Biochemist: What surface does the binder cover on this target, a HEAT repeat domain-containing protein from an Anaerolineae bacterium?

The target sequence: MPQATMNKDIHALMIDLDDKDIKVRQRARQTLTAIGPPAVPQLINALYDPRDQIRWQSALILGHIGDGAAAPALVKILEDEALEVRWRAAESLAELECQALVPLLRALIHHPESPWLREGAHHALRILIIKSDLGELIKPILKAFDAIEPTITIPIAAATALQKLNQRDAQNVKY

The starting minibinder: SEAIDRLRAAQFAALKIFLTFEEIVGGGEEPPLEDAEEIARKIRAVIANPYITPVDRRGFERNLAPVEAEIAKQRAQ

Co-folded model of the target and the binder:
């Protein structure tokens, strides 16, 4: 019962993101952020809404909530046709901090030909290196963006970083 | 590719200041008139850029409308 009432409240707030009145839109964003993780599933679904103003606001709110469950979906919309959506997704991935890193690395490995993904991932990683203690993992990737053939060097650097993360986890988890 | 890079930088700058504008107005406050006018100028420059895609132009036109409404409101006071 409280969960069903919560879902109705979230749905109504999602409608308000398209309101003509800026105050209504801003209140909806603040309220969805304050609800937090219970809003994440509906916000992830809204990342695929045909209206770009719903997609970019959903990306913004997901970053503010900070739940890493959104990271894979935010990485996918780094290839959105609307620049505002791509930009908000990149900044929101940076707000997810370490939770964004594996999904970003996988995308850079599997889609080396995507200029929009490279642009958005570059932006997110430049913020992440400042906001986290992951500098040793991120610095080689950022250098790969500046190389002569970034479509080749970036996926190699991303795969190396992912391998280092897996080695860290294996050393820390057991034993 | 320099022209496209300059457009992207201008779009990013305009989006950042527009979000700040929304937070001020959405909170029931008035931004300084000169700040709202600067926001409108930045958005208009982005809209007028020959390299902008139709999708992105429509998005900035949507953002411009409440800024212009706020300017008009303050000038009428």
């Amino acid at each position: 019962m409280p969960q069903a009432t919560m879902n109705k409240d979230i749905h109504a707030l999602m409608i308000d993101l398209d309101d003509k009145d800026i105050k209504v839109r801003q209140r909806a964003r603040q309220t969805l952020t304050a609800i937090g993780p219970p809003a994440v599933p509906q916000l992830i679904n809204a990342l695929y809404d045909p209206r770009d103003q719903i997609r970019w606001q959903s990306a913004l709110i997901l970053g503010h909530i900070g739940d890493g469950a959104a990271a894979p979906a935010l990485v996918k919309i780094l290839e959105d046709e609307a620049l505002e959506v791509r930009w908000r997704a990149a900044e929101s991935l940076a707000e997810l901090e370490c939770q964004a890193l594996v999904p970003l690395l996988r995308a850079l490995i599997h889609h080396p030909e995507s200029p929009w993904l490279r642009e958005g991932a570059h932006h997110a990683l430049r913020i992440l290196i400042i906001k986290s203690d992951l500098g040793e993992l991120i610095k080689p990737i950022l250098k790969a963006f500046d190389a002569i053939e970034p479509t080749i060097t970036i996926p190699i650097a991303a795969a190396t970083a992912l391998q280092k993360l897996n080695q860290r986890d294996a050393q820390n988890v057991k034993y | 590719s320099e022209a496209i890079d300059r457009l992207r930088a201008a779009q990013f700058a305009a989006l950042k200041i527009f979000l700040t504008f929304e937070e001020i107005v959405g909170g029931g406050e008035e931004p300084p008139l000169e700040d709202a006018e600067e926001i409108a100028r930045k958005i208009r420059a982005v809209i007028a850029n020959p390299y902008i895609t139709p999708v992105d132009r429509r998005g900035f036109e949507r953002n411009l409308a409440p800024v212009e409404a706020e300017i008009a409101k303050q000038r009428a006071q």

Structural biologist: A mostly helical patch, where the target's hydrophobic Ile22, Leu83 and Trp87 lie among charged residues such as Arg25, Arg29, Asp52, Glu84 and Arg88. The binder covers it with its first and third helices. All structures and binding effects here are computed predictions, not laboratory measurements.

Biochemist: The first trial puts isoleucine in place of Leu15, aspartate in place of Leu19 and serine in place of Gly59. Does the binder gain or lose affinity?

Structural biologist: It gains predicted affinity and becomes the reference, the best design so far, on which new edits are made. In the first helix, Ile15 still packs against target Glu84 but loses a backbone hydrogen bond to Arg88. Asp19 trades packing on target Leu60 for a salt bridge with Arg88, despite Glu84's nearby negative charge. In the third helix, Ser59 adds a hydrogen bond to target Asp52. The new polar pairings may help, but no edit is isolated.

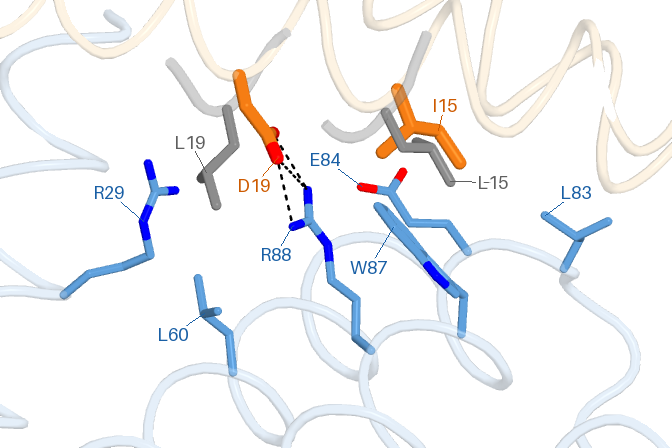
Isoleucine in place of Leu15 and aspartate in place of Leu19 near target Glu84 and Arg88, with old side chains gray, new ones orange and target residues blue. Dashes in these pictures mark polar contacts in a single prediction; the text follows the consensus of the predictions, so the two can differ.

Biochemist: With methionine in place of Phe12, glutamate in place of Val25 and arginine in place of Val55, would binding get stronger?

Structural biologist: No, it is predicted to weaken greatly, with no reliable binding arrangement. Phe12 rested on target Leu83 and Trp87, Val25 on Ile22, and Val55 on Glu81 and Ala82. Charged side chains may suit the valines' packing sites poorly.

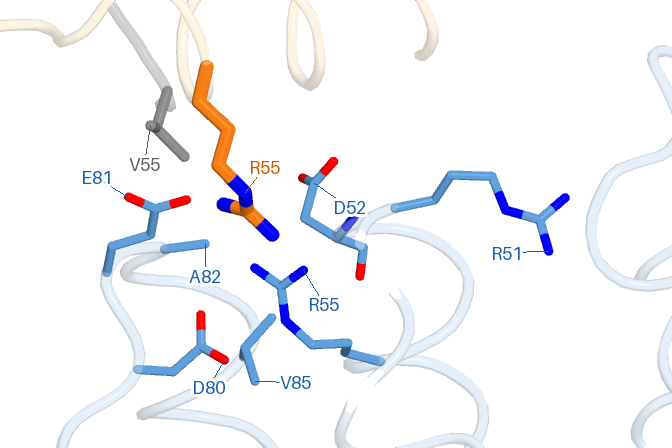
Arginine in place of Val55, overlaid on the earlier pose, near target Glu81 and Ala82.

Biochemist: Is histidine in place of Asn63 positive, negative or null for affinity?

Structural biologist: Positive, by prediction, and it joins the reference. This third-helix asparagine only grazed target Glu84. Histidine hydrogen-bonds to Glu84 and packs against it and Trp56, probably because its ring offers both a flat face and polar nitrogens.

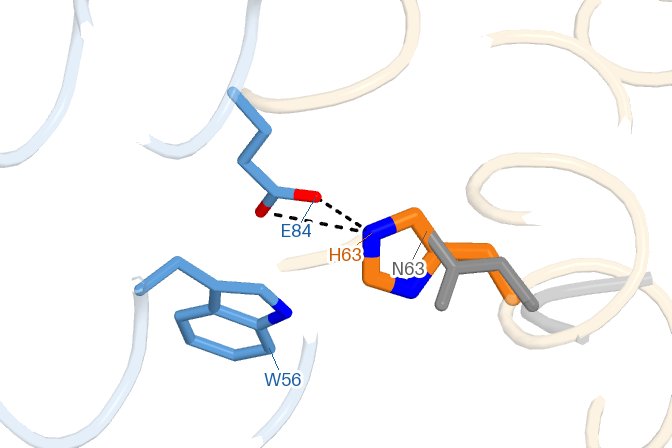
Histidine in place of Asn63, beside target Trp56 and Glu84.

Biochemist: Does asparagine in place of Glu22 gain or lose affinity?

Structural biologist: It loses a great deal of predicted affinity. From the first helix, Glu22 packed against target Ile22 and formed salt bridges with Arg25 and Arg29. The variant cannot be placed confidently, plausibly because short, neutral asparagine cannot supply those bridges.

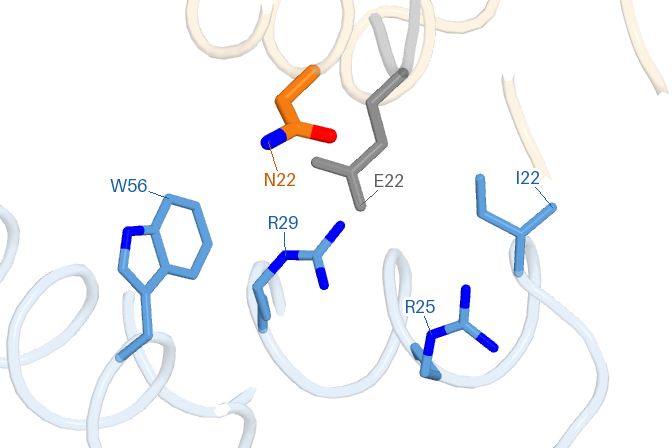
Asparagine in place of Glu22, near target Ile22, Arg25 and Arg29.

Biochemist: Would methionine in place of Phe12, leucine in place of Ile15 and proline in place of Asp19 strengthen binding?

Structural biologist: No, modelled binding is far weaker, and the pose is uncertain. Proline removes the charge that paired with target Arg88 and may distort the first helix, though the other edits could contribute.

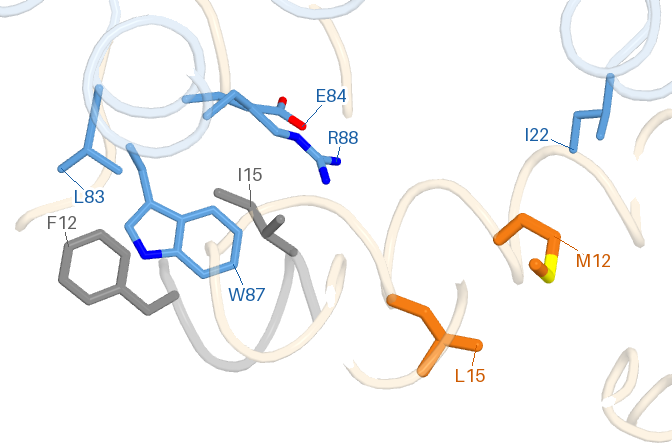
Leucine in place of Ile15 and methionine in place of Phe12, overlaid on the earlier pose, near target Glu84 and Trp87.

Biochemist: How would you rate tyrosine in place of Glu22?

Structural biologist: Strongly negative, as computed. No dependable pose emerges. A bulky neutral ring presumably cannot replace the carboxylate facing target Arg25 and Arg29.

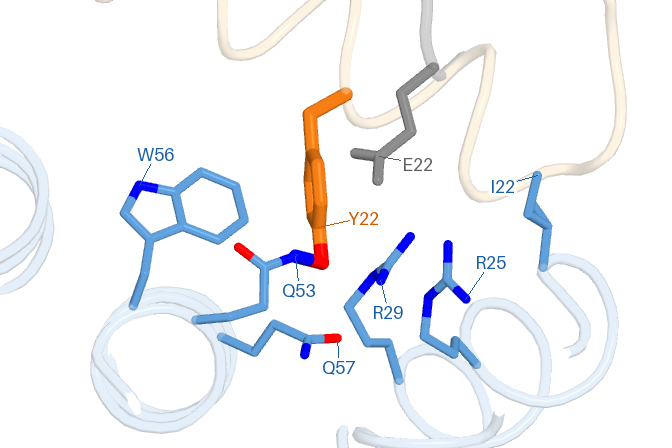
Tyrosine in place of Glu22, near target Arg25 and Arg29.

Biochemist: Is affinity gained or lost with isoleucine in place of Phe12?

Structural biologist: Gained, the prediction says, so the reference takes this edit. The smaller first-helix side chain keeps its packing on target Trp87 while giving up Leu83. Binder Arg8 also no longer sits close to target Arg86, which may ease repulsion.

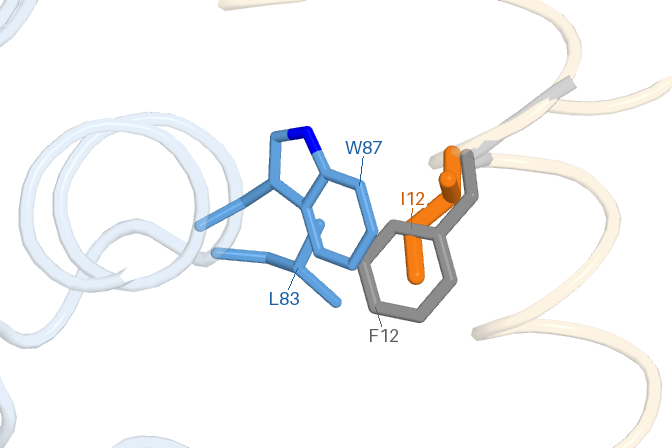
Isoleucine in place of Phe12, beside target Leu83 and Trp87.

Biochemist: If the binder carried threonine in place of Ile15, would it bind more strongly?

Structural biologist: No, it is expected to bind far more weakly. Threonine still packs against target Glu84 and even hydrogen-bonds to it, while binder Asp19 and Phe60 gain packing. But binder Phe21 loses target Ile22, and binder Arg62 loses target Gln53. A smaller, polar residue here may shift how the binder sits.

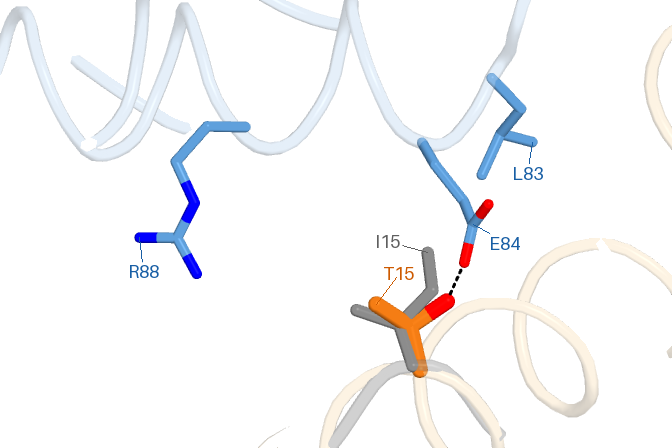
Threonine in place of Ile15, beside target Glu84.

Biochemist: Positive, negative or null for tyrosine in place of Ile12?

Structural biologist: Negative, in the model. Tyrosine keeps target Trp87, regains Leu83 and hydrogen-bonds to Glu119, yet binder Arg8 is again close to target Arg86. That also happened with phenylalanine, so an aromatic ring here may carry an indirect cost.

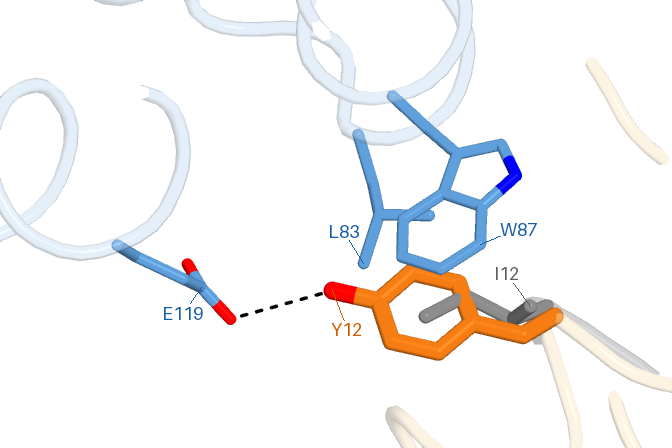
Tyrosine in place of Ile12, near target Leu83, Trp87 and Glu119.

Biochemist: Do leucine in place of Phe18, tyrosine in place of Glu23 and aspartate in place of His63 bring a gain or a loss?

Structural biologist: A large predicted loss. Position 18 loses its faint touch on target Arg25, and position 23 its hydrogen bond to target Gln26. Asp63 gives up histidine's contacts and sets a negative charge beside target Glu84, a likely penalty that this trial cannot separate from the others.

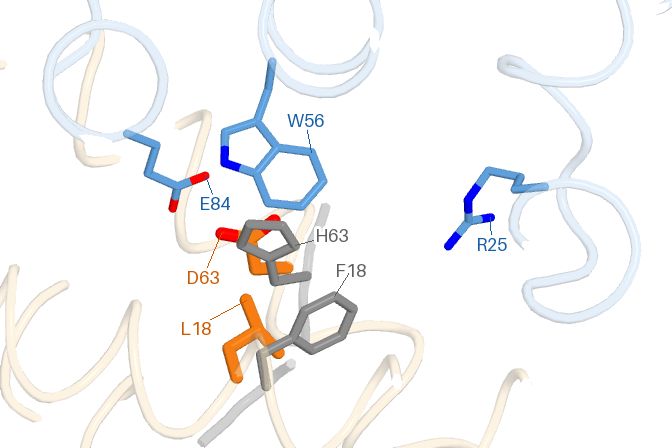
Aspartate in place of His63 and leucine in place of Phe18, near target Arg25, Trp56 and Glu84.

Biochemist: Would isoleucine in place of Glu22 make binding stronger?

Structural biologist: No, computed binding weakens sharply. Packing against the target's Ile22 survives, but the salt bridges vanish, suggesting that packing alone is insufficient. Elsewhere, binder Ser59 gains a hydrogen bond to target Glu84, and binder Lys73 nears the like-charged target Lys23.

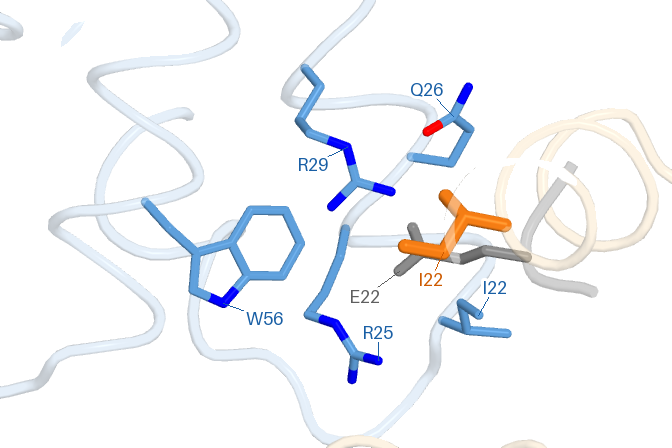
Isoleucine in place of Glu22, near target Ile22, Arg25 and Arg29.

Biochemist: How does glutamine in place of Arg8 rate?

Structural biologist: Null, most likely: predicted affinity is about the same, and the reference keeps arginine. Early in the first helix, glutamine still packs against target Leu83 but loses the packing and salt bridge with Glu119, which apparently bring little net benefit.

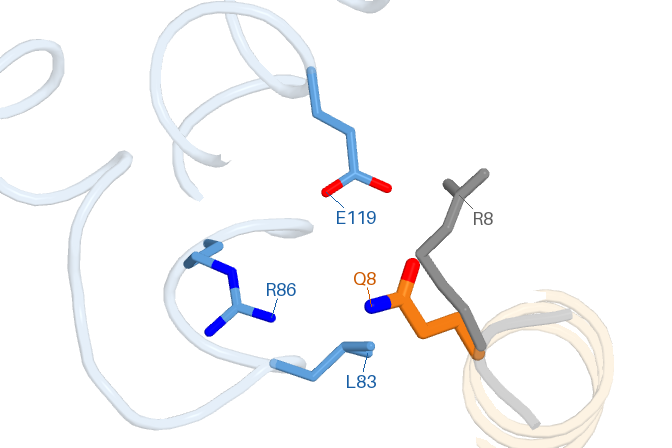
Glutamine in place of Arg8, near target Leu83, Arg86 and Glu119.

Biochemist: Does glutamine in place of Glu22 gain or lose affinity?

Structural biologist: It loses predicted affinity, though less than the earlier replacements there. Glutamine has glutamate's length and keeps the packing on target Ile22, but forms no salt bridges. That points to the charge itself.

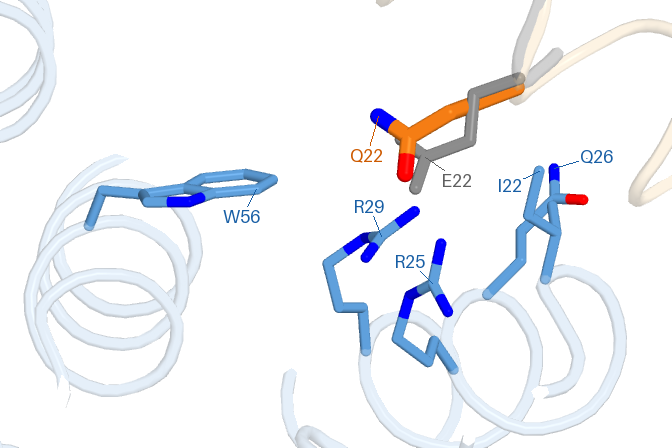
Glutamine in place of Glu22, near target Ile22, Arg25 and Arg29.

Biochemist: With threonine in place of Phe21, arginine in place of Gly26 and leucine in place of Val55, would binding tighten?

Structural biologist: No, it is predicted to be far weaker, without a trustworthy pose. Threonine removes the ring that lay against target Ile22, arginine may crowd target Lys23, which glycine only brushed, and leucine may fit target Glu81 and Ala82 less well. Any could be responsible.

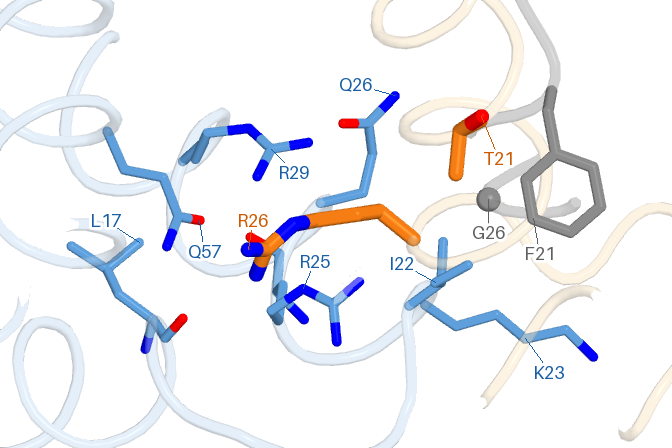
Arginine in place of Gly26 and threonine in place of Phe21, overlaid on the earlier pose, near target Ile22 and Lys23.

Biochemist: Rate tyrosine in place of Ile12, tyrosine in place of Phe18 and phenylalanine in place of Glu22.

Structural biologist: Strongly negative in the prediction, with the binder's placement unresolved. Tyr12 was unfavorable alone, and Phe22 removes the charge facing the target's arginines, so both probably contribute. The effect of Tyr18 is unknown.

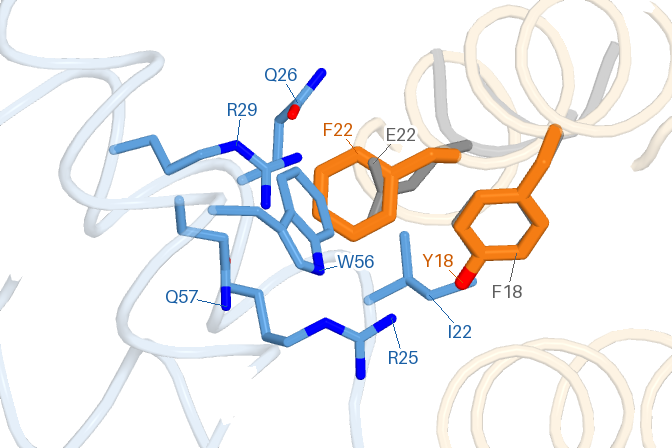
Phenylalanine in place of Glu22 and tyrosine in place of Phe18, overlaid on the earlier pose, near target Arg25 and Arg29.

Biochemist: Is affinity gained or lost with arginine in place of Lys16, glutamate in place of Asp56 and aspartate in place of Ser59?

Structural biologist: Much of the modelled affinity is lost, and no convincing complex emerges. Lys16 hardly reached target Trp87, whereas Asp56 hydrogen-bonded to the target's Leu83 backbone and Ser59 to its Asp52. Glutamate may be too long for that backbone bond, and Asp59 may repel Asp52.

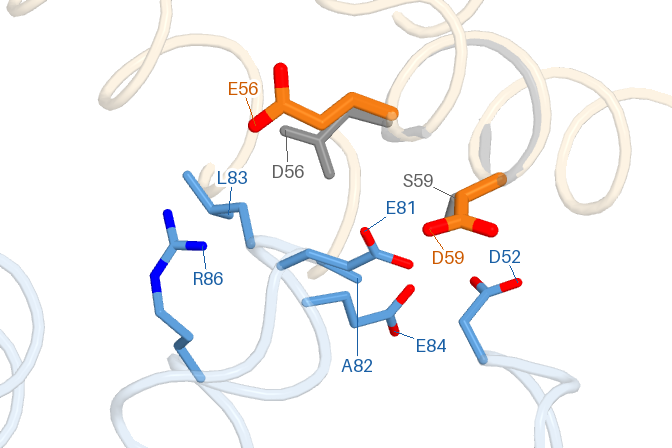
Aspartate in place of Ser59 and glutamate in place of Asp56, overlaid on the earlier pose, near target Asp52 and Leu83.

Biochemist: Would glycine in place of Ile15, glutamate in place of Asp56 and isoleucine in place of Arg62 strengthen binding?

Structural biologist: No, expected binding falls steeply, again with no secure pose. Glycine removes the side chain that packed against target Glu84, and isoleucine cannot reproduce Arg62's salt bridge to target Asp52 or hydrogen bond to Gln53. Glu56 never appears alone, so its share is unclear.

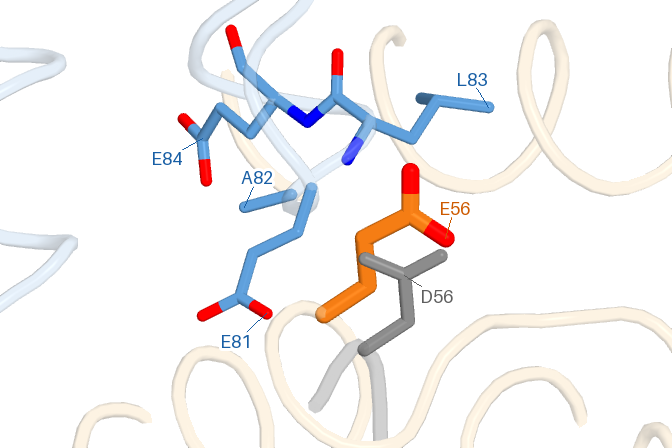
Glutamate in place of Asp56, overlaid on the earlier pose, near target Ala82 and Leu83.

Biochemist: Which design comes out best overall?

Structural biologist: The one carrying Ile12, Ile15, Asp19, Ser59 and His63. It is predicted to bind far better than the start, with a confidently modelled interface.

Its sequence: SEAIDRLRAAQIAAIKIFDTFEEIVGGGEEPPLEDAEEIARKIRAVIANPYITPVDRRSFERHLAPVEAEIAKQRAQ

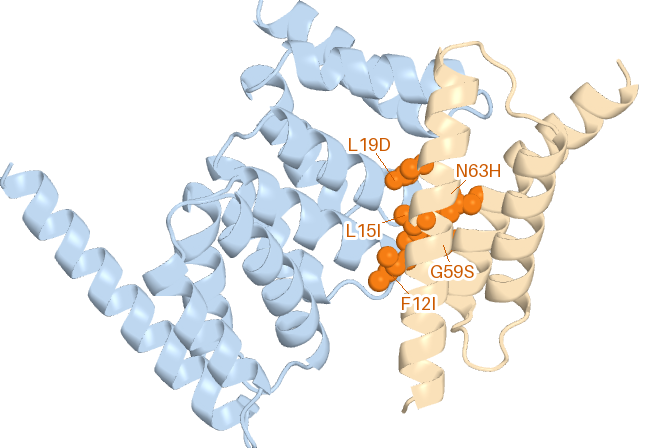
The final complex, with the target pale blue, the binder pale orange and side chains that differ from the start as orange spheres.

Biochemist: So what does this target want from a binder?

Structural biologist: In the first helix, the predictions favor glutamate at 22 facing target Arg25 and Arg29, flanked by hydrophobic Phe21 and Val25 on target Ile22. They favor isoleucines at 12 and 15, against target Trp87 and Glu84, and in the third helix, histidine at 63 against target Trp56 and Glu84. Asp19 and Ser59, pairing with target Arg88 and Asp52, have support only as part of a group. The binder's Val55, Asp56 and Arg62 look worth keeping, though none is edited alone, while position 8 tolerates glutamine.

The predictions disfavor neutral residues at 22, aromatic rings at 12, threonine at 15 and, less certainly, acidic residues at 59 or 63. An added hydrogen bond is no guarantee of improvement when the rest of the interface shifts.